Mutations in a nanobody designed against a bacterial ACT domain-containing protein

Target, a bacterial ACT domain-containing protein: MLCYIDINRIGGFFMRVEQISVLLRNEPGVLSKILGTISNGDINILGLTINETAAFGELRLIVNDTQKTRELLEKIDISHNIVKVIVVKLPDRPGELLKIASLLSDYDINIDYIYTLSSGRKFAFVVIKSWDMPATQEILLEKEIEIVSIEEILSN

Starting nanobody (VHH), numbered sequentially along the chain: EVQLVESGGGLVRAGGSLRLSCAASLRISPDVYYGMGWFRQDPGKEREFVAAINEKGRILSYPDSVKGRFTISKDNARNAVYLQMNNLKPEDTAVYYCAVELAYRRSDEETRYWGQGTQVTVSS

This is the structural model for those sequences.
Amino acid sequence: MLCYIDINRIGGFFMRVEQISVLLRNEPGVLSKILGTISNGDINILGLTINETAAFGELRLIVNDTQKTRELLEKIDISHNIVKVIVVKLPDRPGELLKIASLLSDYDINIDYIYTLSSGRKFAFVVIKSWDMPATQEILLEKEIEIVSIEEILSN
Amino acid sequence: EVQLVESGGGLVRAGGSLRLSCAASLRISPDVYYGMGWFRQDPGKEREFVAAINEKGRILSYPDSVKGRFTISKDNARNAVYLQMNNLKPEDTAVYYCAVELAYRRSDEETRYWGQGTQVTVSS
Repeated sequence: MLCYIDINRIGGFFMRVEQISVLLRNEPGVLSKILGTISNGDINILGLTINETAAFGELRLIVNDTQKTRELLEKIDISHNIVKVIVVKLPDRPGELLKIASLLSDYDINIDYIYTLSSGRKFAFVVIKSWDMPATQEILLEKEIEIVSIEEILSN
Repeated sequence: EVQLVESGGGLVRAGGSLRLSCAASLRISPDVYYGMGWFRQDPGKEREFVAAINEKGRILSYPDSVKGRFTISKDNARNAVYLQMNNLKPEDTAVYYCAVELAYRRSDEETRYWGQGTQVTVSS
């Protein structure tokens, strides 16, 4: 019996999810404006994180409608990029995130960031961005860690 | 930049077998990751994924509609992939397209290339 990874969907051979990345100036109200615009557009935020430095922040979003969100951000003149990330489905129990971090460290792969999306009762979706995404994907597949598509995230 | 040549399509009776092949003009280097595989398409519909295999020989997926009947394999020396299709059914009738998708270390750039397609027709 062949070992299958069930990615039964139309898409790429490299299993990526689109993340919207917004560079925030350190100004009052910019985040409120962005989140308000998204809310008014009837867009669900599946996950977000903010990475801040002294001069600026980076807002990272995964949403249920990437294209609509981009159009809304363009209308309010907010510059953004699409970043391709890997999302894994992990059991919702202690030590699972550590397993991912340790695994990539064992292969000398630097992790740019990790954050969680909304979780089900028995699992968590975890976003991974690293210095070598194709290698990260192969390592995860070799270790039989489930990589998920945006469609799989949305069906929960 | 990448050229794909498919062959092996044709007309076959239900229950029969066909073997599709696809050769790719790839430049292999340590910085390039790739997958090769097959999609199929009925007129007026979107392309449906059939099977894929990566440069290390890992089979990425078989959808339920073909699992157990179709097998993908590759020949590294020729940069070619093969789709063995057994126990063919009339619903397998479609144009079959070879595809290659490239990705690069430390880049978000991914590029997909398509072949011209080869017709598979399964008669009752």

All structures and outcomes here are computed predictions, and none has been tested experimentally.

1. Y34D is predicted to weaken binding relative to the starting sequence, which remains the parent. In CDR1, Y34 only grazes target F14, yet with aspartate the nanobody has no reliable placement on the target. So marginal a contact does not explain the loss.

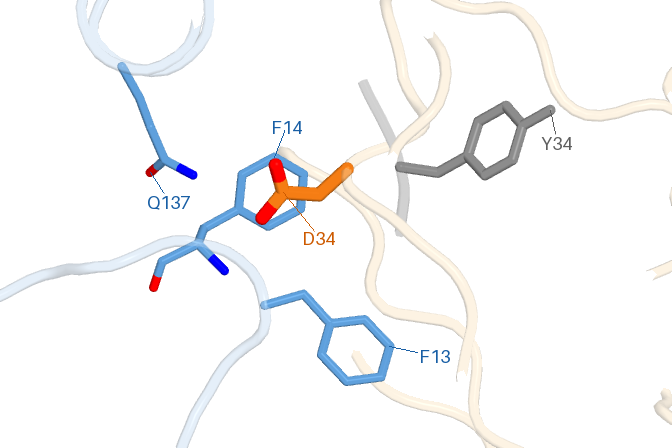
Y34D overlaid on the parent's pose, with the old side chain in gray, the new one in orange and target F13, F14 and Q137 in blue. Dashes in these pictures mark polar contacts in a single prediction; a bond that most other predictions lack is treated as absent in the text.

2. R112M comes out ahead in the prediction and becomes the parent. The CDR3 arginine hydrogen-bonds to the backbone of target G11, whereas methionine makes no stable contact. The contacts do not account for the gain, although a nonpolar side chain may better suit this uncharged stretch of the target.

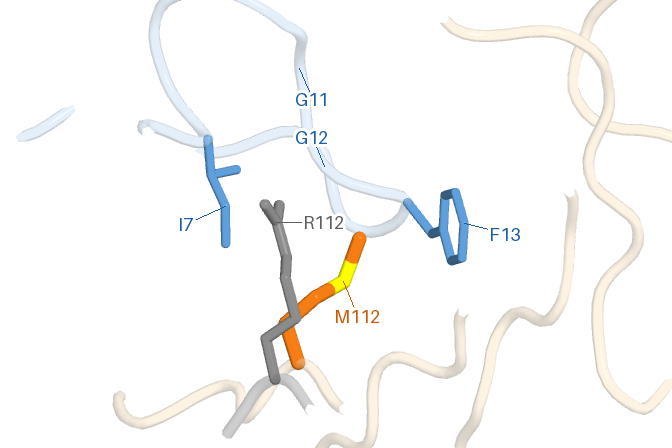
R112M beside target I7, G11, G12 and F13.

3. The I59T/D108W design is predicted to bind much more weakly than the parent. I59 in CDR2 has no persistent target contact, while D108 in CDR3 forms a salt bridge with target K129. The mutant cannot be placed reliably. Losing the charge pair is a plausible cause, but neither mutation is tested alone.

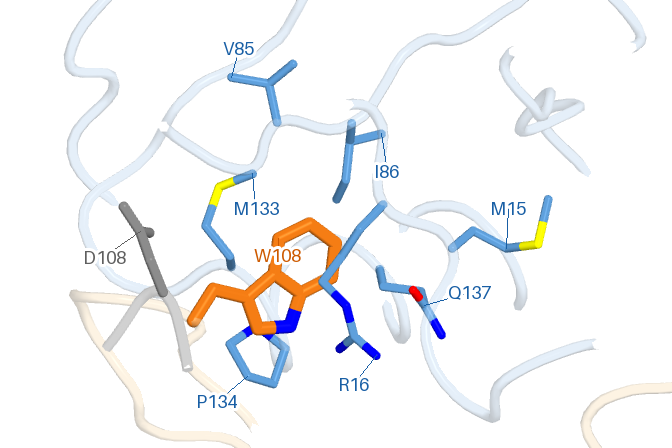
D108W with target R16, I86, M133 and P134.

4. D108W/T111F falls far behind in the prediction. Position 111 in CDR3 makes no lasting contact before or after. W108 gives up the salt bridge to lie against target R16, K84, V85, I86, M133 and P134, and the nanobody shifts. D108W is shared with the previous design, suggesting that a small acid serves better here than a bulky ring.

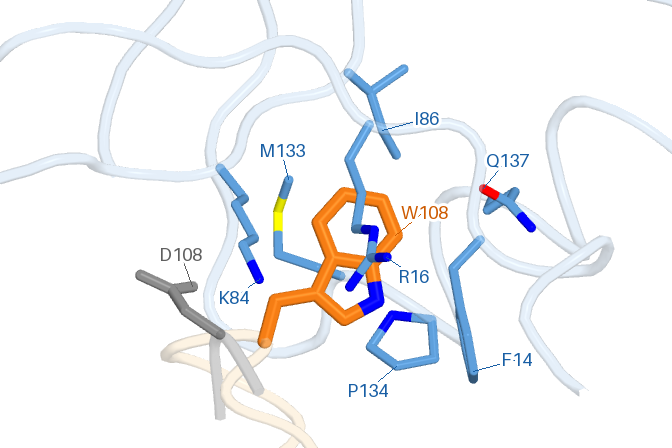
D108W among target R16, K84, I86, M133 and P134.

5. With R58G/M112Q, predicted binding weakens. R58 in CDR2 lies along target E138, L141 and E142 and pairs with the charge of E138; glycine merely brushes L141. Q112 only skims target I7 and I10 to G12. Binder E110 also loses its salt bridge to target R16, so the cost may be spread across the interface.

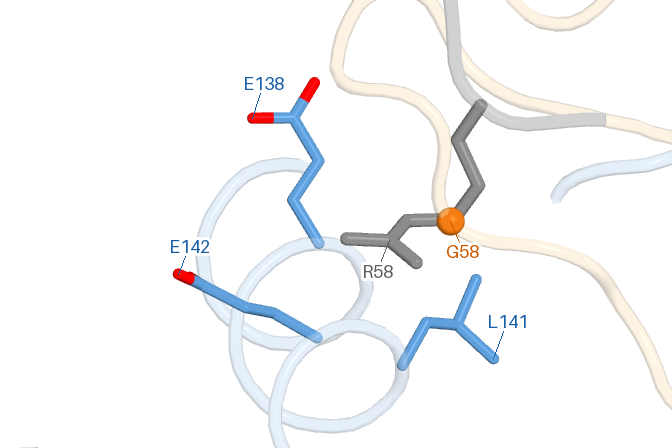
R58G opposite target E138, L141 and E142.

6. R58Y/E110L is predicted to strengthen binding, and both mutations are carried forward. Y58 rests against target E142, giving up the salt bridge to E138. In CDR3, L110 loses the glutamate's salt bridges to target R16 and K84 but touches F14 and R16. Leucine may be a better neighbor for the F14 ring, though either mutation could supply the gain.

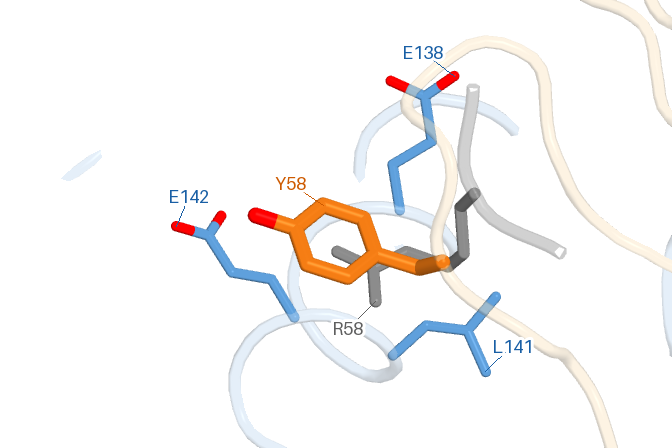
R58Y opposite target E138, L141 and E142.

7. The prediction puts R105K/T111F far behind the new parent. R105 in CDR3 forms a salt bridge with target D132, which lysine hardly reaches, and F111 again has no stable partner. The nanobody moves, and its Y33 loses a hydrogen bond to D132. Positive charge alone may be insufficient at 105, but T111F could also be responsible.

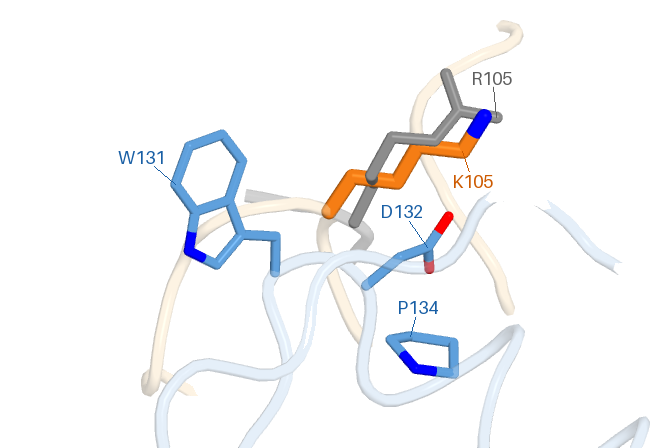
R105K near target W131, D132 and P134.

8. Y58R/R105L is predicted to weaken binding greatly. The parent's Y58 meets target E142 and its R105 pairs with target D132, whereas the mutant has no dependable binding mode. Because earlier parents accommodate R58, the loss of R105 is the likelier cause.

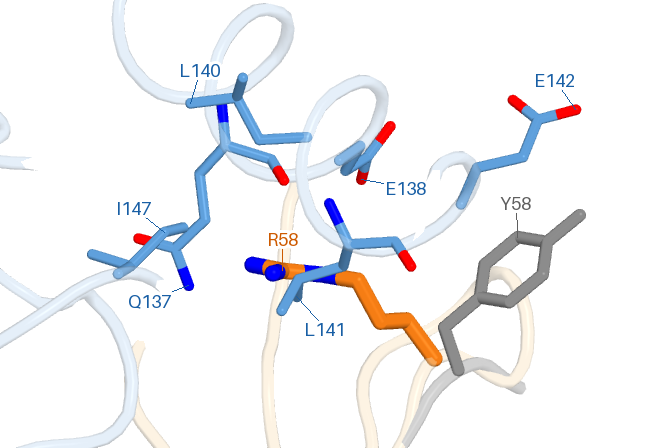
Y58R overlaid on the parent's pose, near target E138, L141 and E142.

9. The G35A/E55R design is predicted to bind more tightly and becomes the parent. In CDR1, G35 scarcely reaches target F13 and F14, while the alanine methyl group sits against F13. In CDR2, E55 places a negative charge beside target E138, and arginine turns that likely repulsion into a salt bridge. Both changes look favorable, but their shares are unresolved.

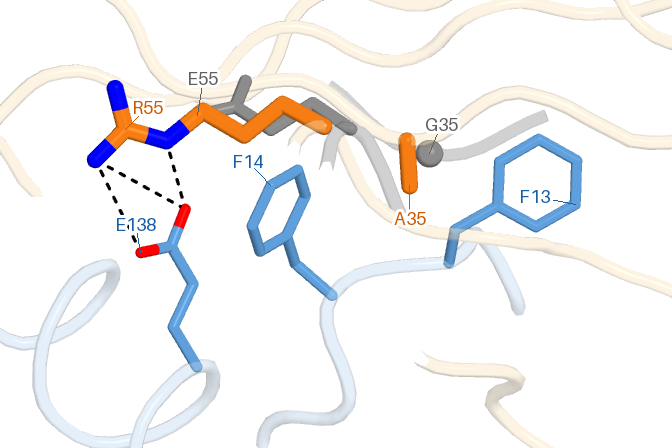
G35A and E55R with target F13, F14 and E138.

10. Y34F comes out about level in the prediction and is not retained. Either ring makes only glancing contact with target F14, so the hydroxyl appears dispensable. Taken with Y34D, this suggests that the aromatic ring matters, perhaps by supporting the nanobody's own loop structure.

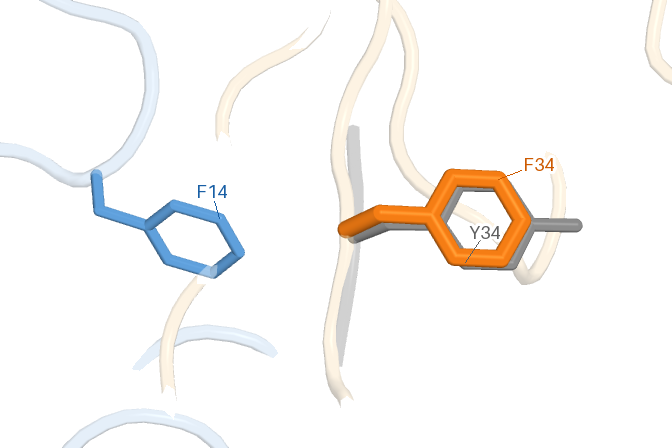
Y34F beside target F14.

11. Predicted binding is much weaker with Y104N/M112G. Position 104 in CDR3 lightly touches target P134 with either side chain. In the current parent, M112 leans on target F13, a contact glycine cannot supply. The hydrogen bond from binder Y33 to target D132 also disappears. Lost nonpolar contact and a more flexible CDR3 may both contribute.

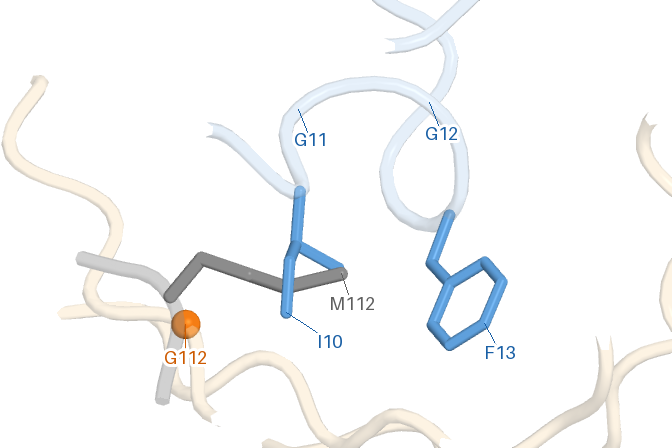
M112G alongside target I10, G11, G12 and F13.

12. Y33D/Y104F comes out far behind in the prediction. Y33 in CDR1 contacts target F14, P134, A135 and E138 and hydrogen-bonds to D132, while Y104 is peripheral. No reliable complex emerges for the mutant. Y33D is the more probable cause, since it removes a well-connected ring and introduces an acid near target D132 and E138.

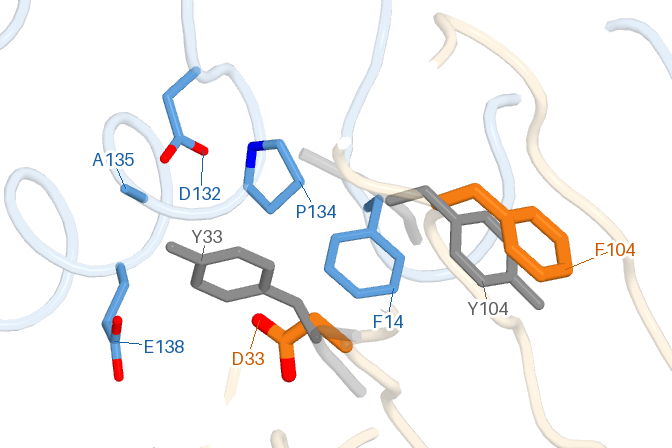
Y33D and Y104F with target F14, D132, P134, A135 and E138.

13. A103G/R105L is predicted to bind far more weakly. Glycine loses the contacts that A103 in CDR3 makes with target F14 and P134. L105 meets target P134 and A135 in place of the D132 salt bridge. The nanobody repositions, separating its Y33 from target F14 and its A35 from F13. Every replacement of R105 so far accompanies a large loss, though always alongside another mutation.

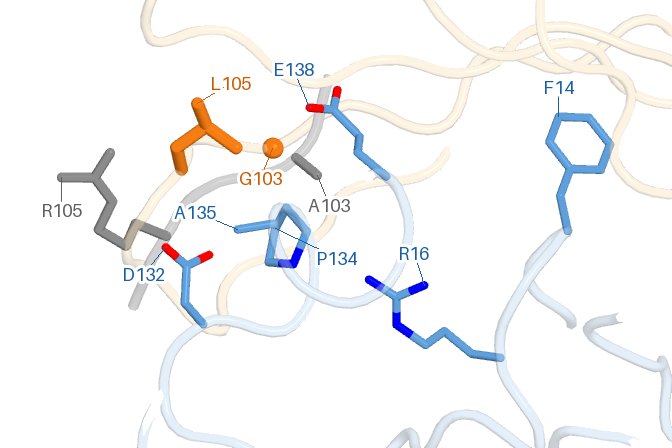
A103G and R105L with target F14, D132, P134 and A135.

14. Y33R/A103S comes out behind the parent in the prediction. R33 gains a salt bridge to target E138 but lacks the tyrosine's contacts with F14, A135 and D132. S103 stays against target F14 and P134 and adds a hydrogen bond to R16. The new polar interactions apparently do not make up for what the original residues provide.

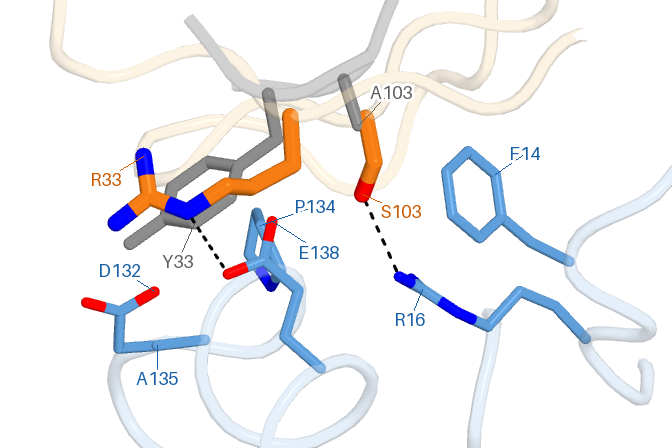
Y33R and A103S with target F14, R16, D132, P134 and E138.

15. L60R/A99L is predicted to weaken binding. L60 in CDR2 touches target F13 and L141; arginine leaves L141 for G12, F13 and M15, hydrogen-bonding to the G12 backbone. A99 in CDR3 sits against target F13, but the larger leucine holds no contact, and the binding geometry changes. Space around F13 may be too tight for the added bulk.

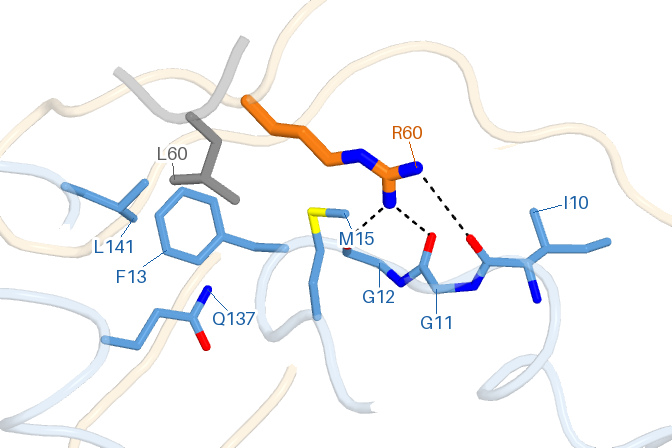
L60R near target G12, F13, M15 and L141.

16. For R55W/L110E, the prediction is weaker binding. W55 spreads over target F14, P134 and E138 without a salt bridge, while E110 regains its pairing with target R16 and K84. The nanobody shifts, and its Y33 loses touch with F14 and E138, possibly because tryptophan competes for the same surface.

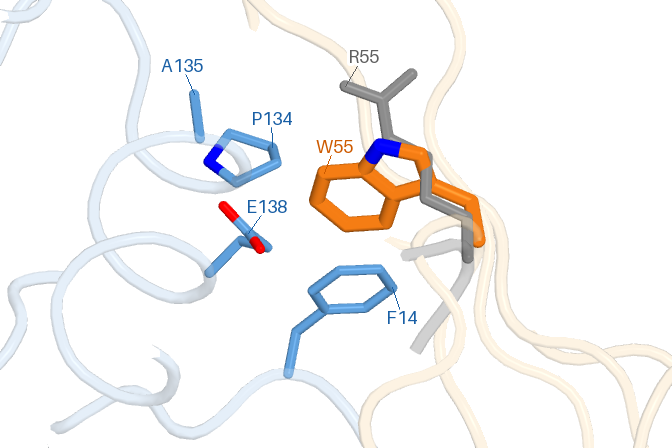
R55W with target F14, P134, A135 and E138.

17. R55E/E101S is predicted to weaken binding sharply. E55 again sets a like charge beside target E138. In CDR3, E101 hydrogen-bonds to the backbone of target F13 and F14, whereas the shorter serine touches these residues without bonding. Repulsion and lost backbone anchoring probably both play a part.

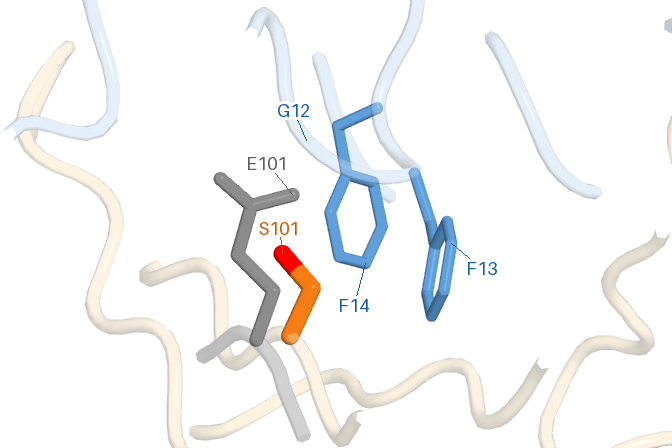
E101S beside target G12, F13 and F14.

The best design overall is design 9, which carries G35A/E55R/R58Y/E110L/R112M. It comes out far ahead of the starting nanobody in the prediction, with moderate confidence in its modelled interface.

Final sequence: EVQLVESGGGLVRAGGSLRLSCAASLRISPDVYYAMGWFRQDPGKEREFVAAINRKGYILSYPDSVKGRFTISKDNARNAVYLQMNNLKPEDTAVYYCAVELAYRRSDELTMYWGQGTQVTVSS

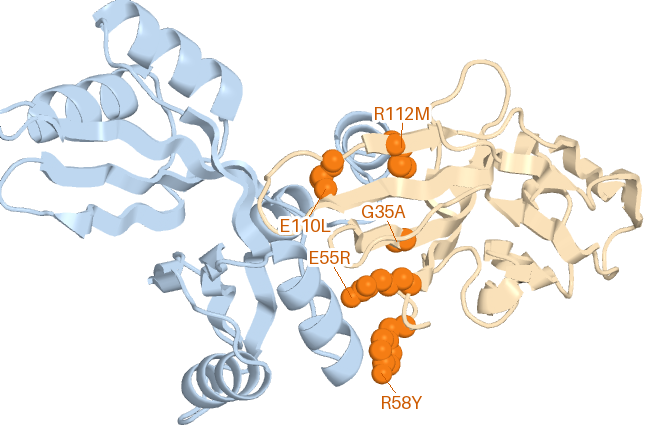
The final complex, with the target in pale blue, the nanobody in pale orange and side chains that differ from the start as orange spheres.

The predictions favor a binder that surrounds target F13 and F14 with nonpolar side chains. Binder A35, F39, F49, A52, L60, A99 and M112 gather around F13, while Y33, A103 and L110 cover F14 and E101 holds the backbone of this target loop. Alanine appears to be a suitable size at 35, 99 and 103, and position 34 accepts either tyrosine or phenylalanine.

They also favor positive charge opposite the target's acids, with binder R105 facing D132 and binder R55 and K56 facing E138. Tyrosine at 33 links this acidic region to target F14, binder Y58 rests on target E142, and binder D108 pairs with target K129.

The changes to avoid, judged mostly from paired mutations, are acids at 33, 34 or 55, added bulk at 99, tryptophan at 55 or 108, glycine at 58, 103 or 112, and replacement of Y33, E101 or R105. Extra contacts or salt bridges do not by themselves improve predicted binding, and every design that visibly shifts the nanobody on its target comes out behind.